Researcher: How can a helical minibinder cover a patch of aromatic and aliphatic side chains while also satisfying the charges and backbone groups around it? The target is an AraC effector-binding domain-containing protein from Caulobacter.

Target sequence: MTHSAHPPPALTGEPRIEQSPPLRLVGLARDYALDDPGMLAALPRQWAEFAPRMLGLAHQGTLVAFGVALPTNDPSRLRYMAAVPASPGPQPEDLEVLDLPAGSYLVHPHLGHVSTLYRTVEGACAGLEAPAGKPGFLEYYGPGFDPETGLGDLEVWTPLEDQR

Starting binder: SNEEIIEELAEEAYEKIEEVIENEDDEEEIEEKITEILQDFYEKVKRNVSPKYFFAVFGLFSVSVIILRWLRRRRRR

Predicted starting complex, target first:
Amino acid sequence: MTHSAHPPPALTGEPRIEQSPPLRLVGLARDYALDDPGMLAALPRQWAEFAPRMLGLAHQGTLVAFGVALPTNDPSRLRYMAAVPASPGPQPEDLEVLDLPAGSYLVHPHLGHVSTLYRTVEGACAGLEAPAGKPGFLEYYGPGFDPETGLGDLEVWTPLEDQR
Amino acid sequence: SNEEIIEELAEEAYEKIEEVIENEDDEEEIEEKITEILQDFYEKVKRNVSPKYFFAVFGLFSVSVIILRWLRRRRRR
């Protein structure tokens, strides 16, 4: 963390293009009506309900998490998944599995406190719609994220068109 | 329960965020006030719930922006 009398560093780093192998995620997915005022608090609750399961799903103490904004057939509704990468083998039947094919992503590093991540999401998604059938964006919470400081290993991924 | 505490804190934060959006016209002022509200929420979660629930804040920080964008689109119609 930088302590300075000068303005803090930029909140969003230079984006890069990354090629992702196939990614299997396991977690809780829920649909929300955007015009329901109660839904704003329901998303932190969704993460709170998933949180006790996350440590049991982690690979040997390495915790990586994803928040995934998923398309629906209804523009007034959002589907959101709180997830971790799946371990090999069968997954718990009470959790959902999302398989993302190999693909290209524009990755925006988030350099600030997690409370400002929304600004990187806003910038990354500005004026763009996700390619058909792909997530709107992914939040990436990497193994270097420190819950005490709220800093480290934060990224926003947006899918790019396939290059066929 | 920890889930209920987090939900209640999130409701308080979102009520304040809605007030800022309704009462402020300056985009920089809006961003500053939202950031303060979200940092306050983060600190309240840290003080009031067990550490394994700290990840509950993940959904607030990104989804707020999605919801605000969708609400703004509805207001423009």

Modeller: All structures here are model-generated, and their effects on binding are predicted rather than measured. Binder helix 1 lies along target L40 to E49, helix 2 meets the region around target Y118, and a loop and helix 3 reach toward target W47.

Researcher: Rate the binder mutations L38H/F55L/A56I/I67L: helps, hurts, or neutral?

Modeller: Hurts, by prediction. In helix 2, H38 only grazes target S115 and Y118, where leucine packed. Loop residue 55 trades target M54 and L63 for P147, while in helix 3, I56 loses target W47 and L67 loses M39. Thinner packing probably costs the design, so the starting binder remains the current lead.

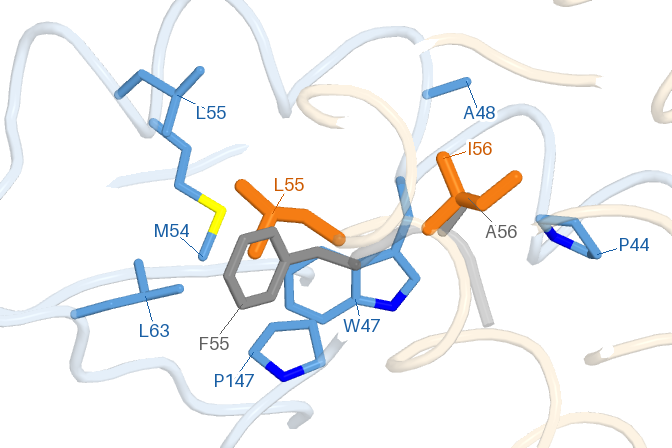
F55L and A56I near target W47, M54 and P147, with old side chains gray, new ones orange and target residues blue. Here and below, any dashes link polar atoms that lie close in one sampled model; the text follows the consensus of the predictions, so the two can differ.

Researcher: Does Y42F/A56V/G59P/R69M lose affinity?

Modeller: Yes, a loss is predicted, though no reliable pose emerges to explain it. Binder Y42, in helix 2, donated hydrogen bonds to the backbone of target P147 and G150, and phenylalanine lacks its hydroxyl. Proline could also distort helix 3.

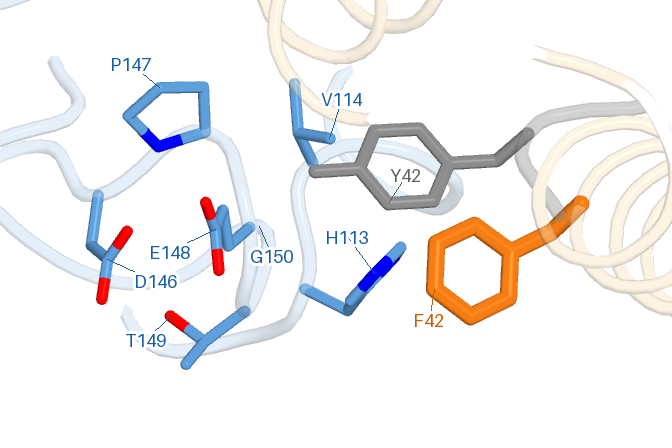
Y42F beside target H113, P147 and G150.

Researcher: Compared with the current lead, does I6K/Y42N/Y53V/S62D bind better?

Modeller: No, predicted binding declines sharply, and the pose is again uncertain. Binder I6 packed on target P44 and A48, a poor setting for a charge. Aspartate at 62, in helix 3, might repel target E139. Both explanations are conjecture.

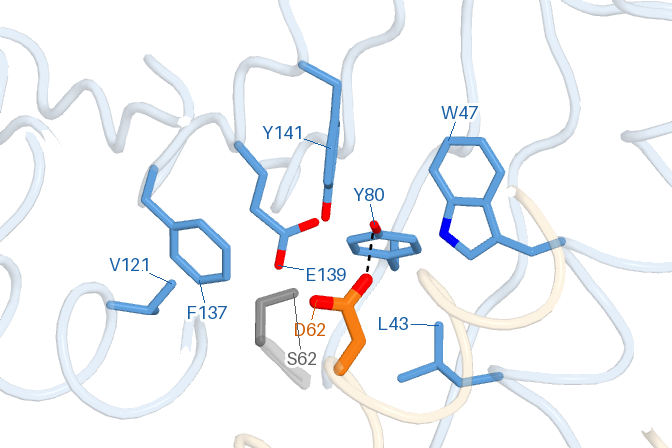
S62D near target Y80, E139 and Y141.

Researcher: How does Y42H/L60G/S62Q/W70Q rate?

Modeller: It is predicted to help, and becomes the current lead. Binder Q62 packs on target L117 and Y118, where serine made little contact. G60 gives up target P44 but hydrogen-bonds to Y80 through its backbone. H42 bonds to the backbone of target P147 and E148, and position 70 makes no lasting contact either way. Helix 3 may sit more snugly, though no single mutation can take the credit.

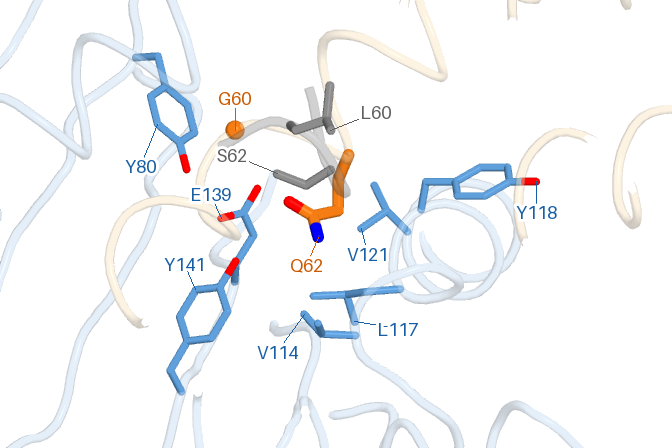
S62Q and L60G with target Y80, L117 and Y118.

Researcher: Is affinity lost with E7R/E31V/H42Y/F55T?

Modeller: Yes, in the prediction. Binder positions 7, in helix 1, and 31, in helix 2, lose salt bridges to target R45 and R119. Y42 keeps only the bond to target P147. Threonine, much smaller than phenylalanine, no longer reaches target L63, A65, F145 or P147. Both charge pairing and burial seem to suffer.

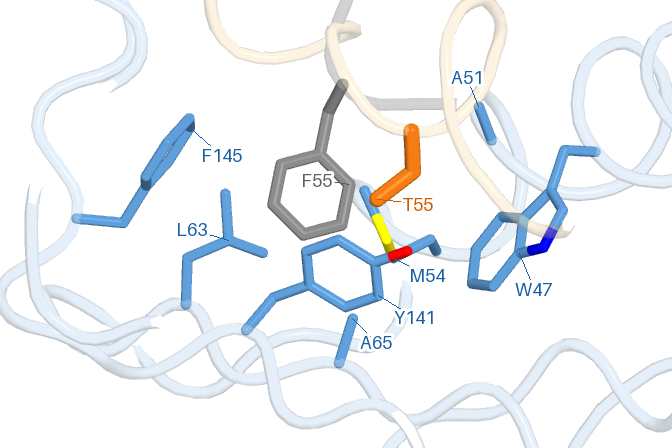
F55T among target W47, M54, L63 and Y141.

Researcher: Does E7I/E31D/K46Q/A56F improve on the current lead?

Modeller: No, modelled binding falls steeply. Binder D31 keeps the bridge to target R119, and Q46 keeps the backbone bond to target E148, but I7 cannot pair with target R45. F56 reaches the pocket around target M54 and Y141 that binder F55 fills in the current lead. Helix 1 sheds contacts, so the added bulk may shift the binder.

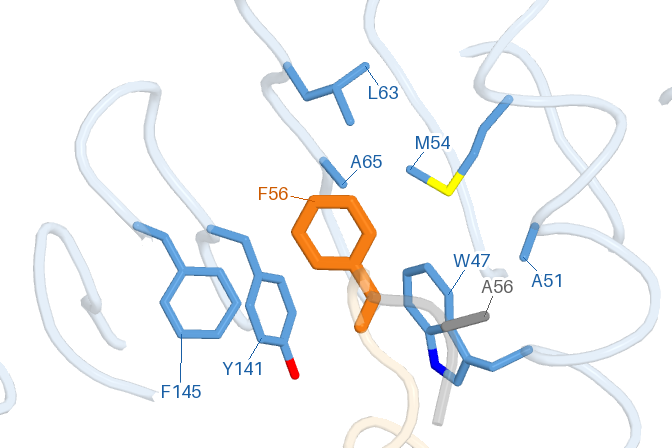
F56, from A56F, near target W47, M54 and Y141.

Researcher: What about E7K/F55L/R69E: helps, hurts, or neutral?

Modeller: It is predicted to hurt badly, with no trustworthy pose. Binder E7 paired with target R45, and binder R69, in helix 3, with target E122. Reversing both charges plausibly turns attraction into repulsion.

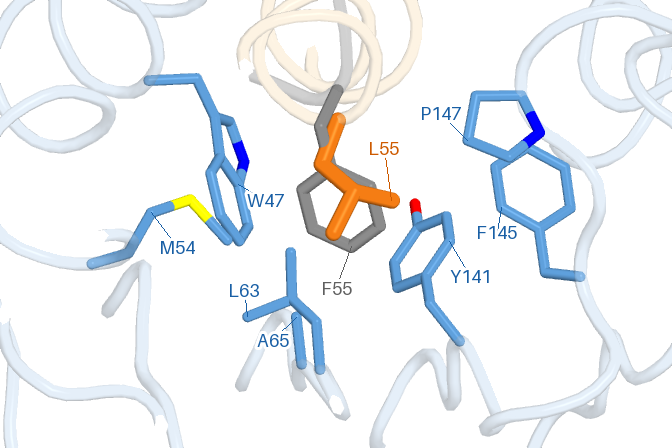
F55L near target W47, M54 and Y141.

Researcher: Does E31N/F55L lose affinity?

Modeller: No, predicted affinity is about the same, and the current lead stays. Binder N31 loses the bridge to target R119 but hydrogen-bonds to Y118 and no longer puts a negative charge near E122. L55 keeps target M54, Y141, F145 and P147. Leucine looks tolerable here, suggesting that its companions drove the earlier losses.

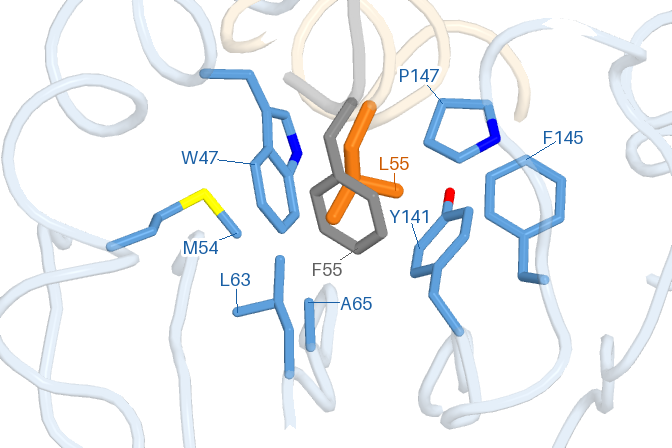
F55L with target M54, Y141, F145 and P147.

Researcher: Against the current lead, does I6V/Y14I/R69K improve binding?

Modeller: Yes, computed binding improves, and these mutations carry forward. In helix 1, V6 still packs on target P44 and A48, and I14 on target L40 and A41. K69 preserves the bridge to target E122, while binder E31 gains a hydrogen bond to target Y118. Such similar contacts do not clearly explain the gain.

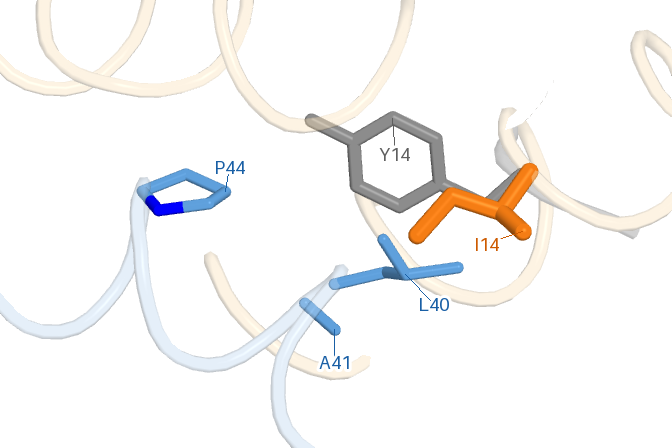
Y14I against target L40, A41 and P44.

Researcher: How would you rate E7D/I14L?

Modeller: The prediction is that it hurts. Binder D7 still bridges to target R45 but loses A41, and L14 keeps isoleucine's partners. Binder E3 and A10 each lose a contact, so the shorter acid may pull helix 1 out of position, though leucine could contribute.

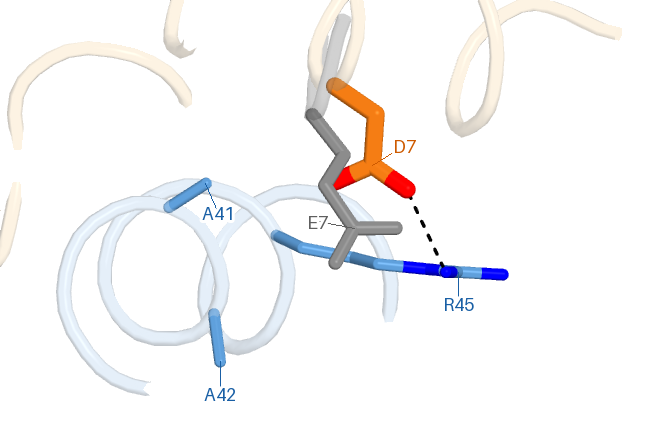
E7D beside target A41 and R45.

Researcher: Does E3D/E7N/K52F/Q62H cost affinity?

Modeller: Yes, a large loss is expected. Binder N7 gives up the bridge to target R45. D3 takes it over, but sits close to the like charge of target E49. In the loop, F52 moves from target P52 to L55, while H62 keeps glutamine's packing partners. The rearranged charges are a possible cause.

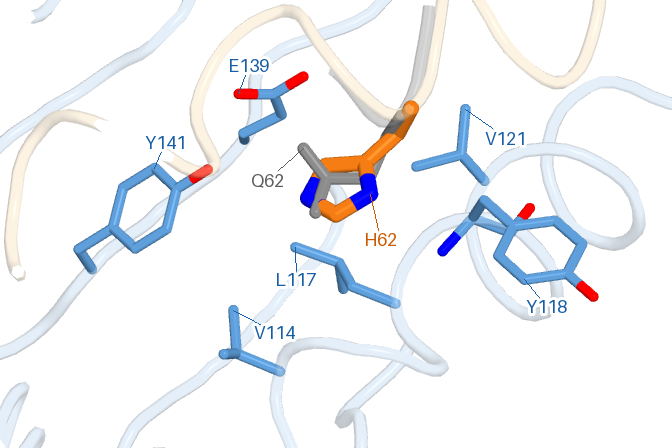
Q62H near target L117 and Y118.

Researcher: Does L38N/A56G bind better than the current lead?

Modeller: Yes, predicted binding improves greatly, making this the current lead. Binder N38 trades packing on target Y118 for a hydrogen bond to the S115 backbone. G56 makes little contact, but neighboring V57 now packs on target P44, W47 and A48. Removing a methyl group may let helix 3 settle differently, although the two mutations are not tested apart.

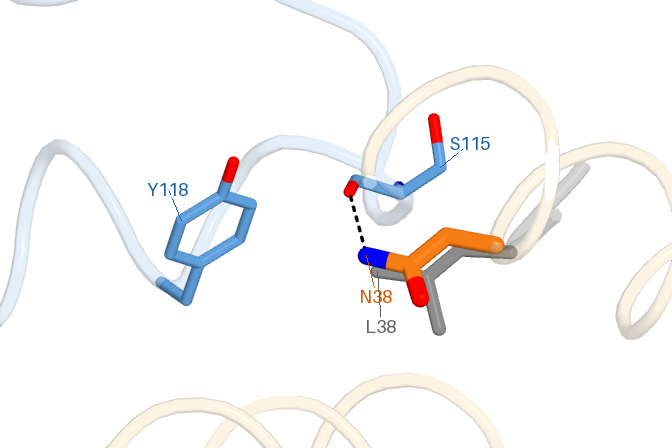
L38N beside target S115 and Y118.

Researcher: Rate E7I/N38H/F54I/G60A.

Modeller: It hurts greatly, by prediction. Binder H38 keeps the bond to target S115, but I7 loses its salt bridge and loop residue I54 loses target P147. A60 adds packing on target L43, P44 and W47, yet helix 1 contacts rearrange. Even a methyl group may act as a wedge here.

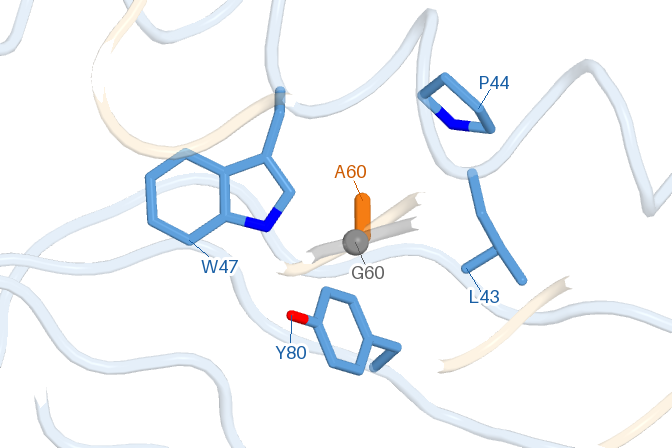
G60A against target L43, P44 and W47.

Researcher: Is affinity lost in E7D/E28Y/Y53R/V57L?

Modeller: Yes, the modelled loss is large. Binder D7 again loses target A41, and L57 loses target A48. Loop residue 53 leaves target P52 for L55 and L63, a greasy setting for arginine. Position 28 has no stable contact before or after. Several poorer fits may add up.

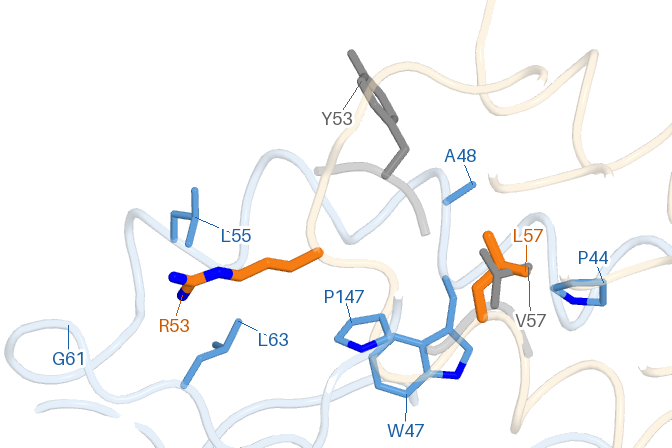
Y53R and V57L near target W47, A48, L55 and L63, with the old binder laid onto the new pose.

Researcher: Compared with the current lead, is Y53R/L68R an improvement?

Modeller: No, predicted binding declines. Binder R53 still touches target P52, and R68, in helix 3, still touches target L40. With the partners unchanged, the likely cost is placing charges against nonpolar side chains.

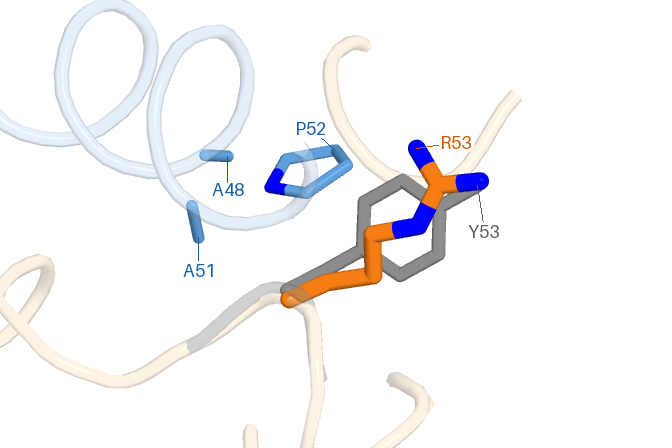
Y53R near target A48, A51 and P52.

Researcher: Does V6L/K52Y help, hurt, or change nothing?

Modeller: It is predicted to hurt considerably. Binder L6 keeps target A48 but loses P44, which both valine and isoleucine covered. Y52 packs on target L55, where lysine only brushed A51 and P52. Branching near the backbone may suit position 6, but these small changes hardly explain so large a drop.

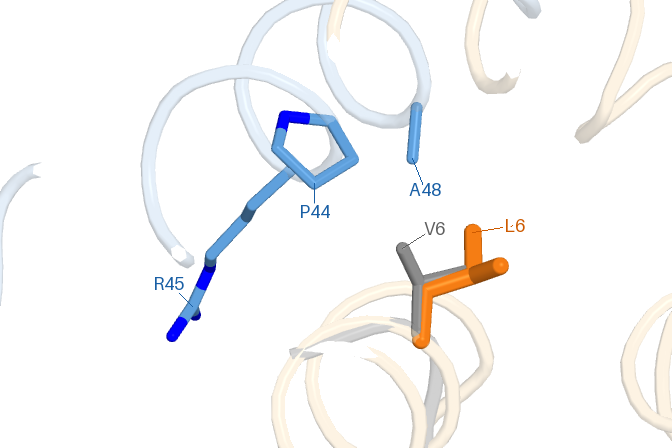
V6L near target P44, R45 and A48.

Researcher: Which design comes out best overall?

Modeller: The one carrying I6V/Y14I/L38N/Y42H/A56G/L60G/S62Q/R69K/W70Q. It is predicted to bind far better than the start, with a confidently modelled interface.

Final binder: SNEEIVEELAEEAIEKIEEVIENEDDEEEIEEKITEINQDFHEKVKRNVSPKYFFGVFGGFQVSVIILKQLRRRRRR

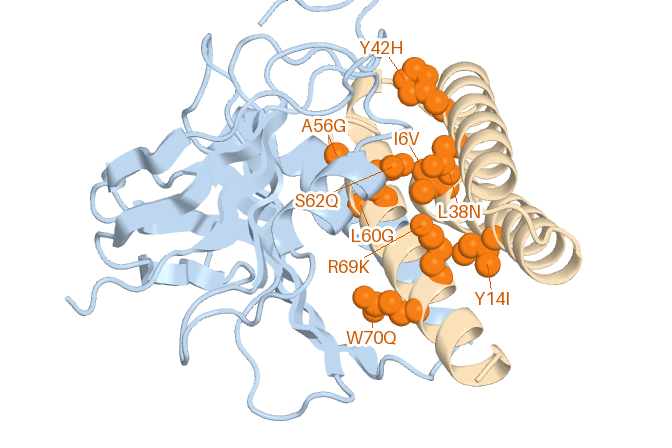
The final complex, with the target pale blue, the binder pale orange and side chains that differ from the start as orange spheres.

Researcher: What does this target want from a binder?

Modeller: The predictions favor compact nonpolar side chains at binder 6, 14 and 57, covering the target helix from L40 to A48, with glycine nearby at 56 and 60. Binder 55 suits phenylalanine, or perhaps leucine, in the pocket around target M54, Y141 and F145.

They also favor polar groups that reach the target backbone: binder N38 to S115, H42 to P147, K46 to E148, and Q62 to V114, L117 and Y118. Binder E7 pairs with target R45, and a positive charge at binder 69 with target E122.

Designs fare worse when they replace E7, enlarge 56, or put arginine against nonpolar surface at 53 and 68. Because every mutation comes in a group, these preferences remain inferences.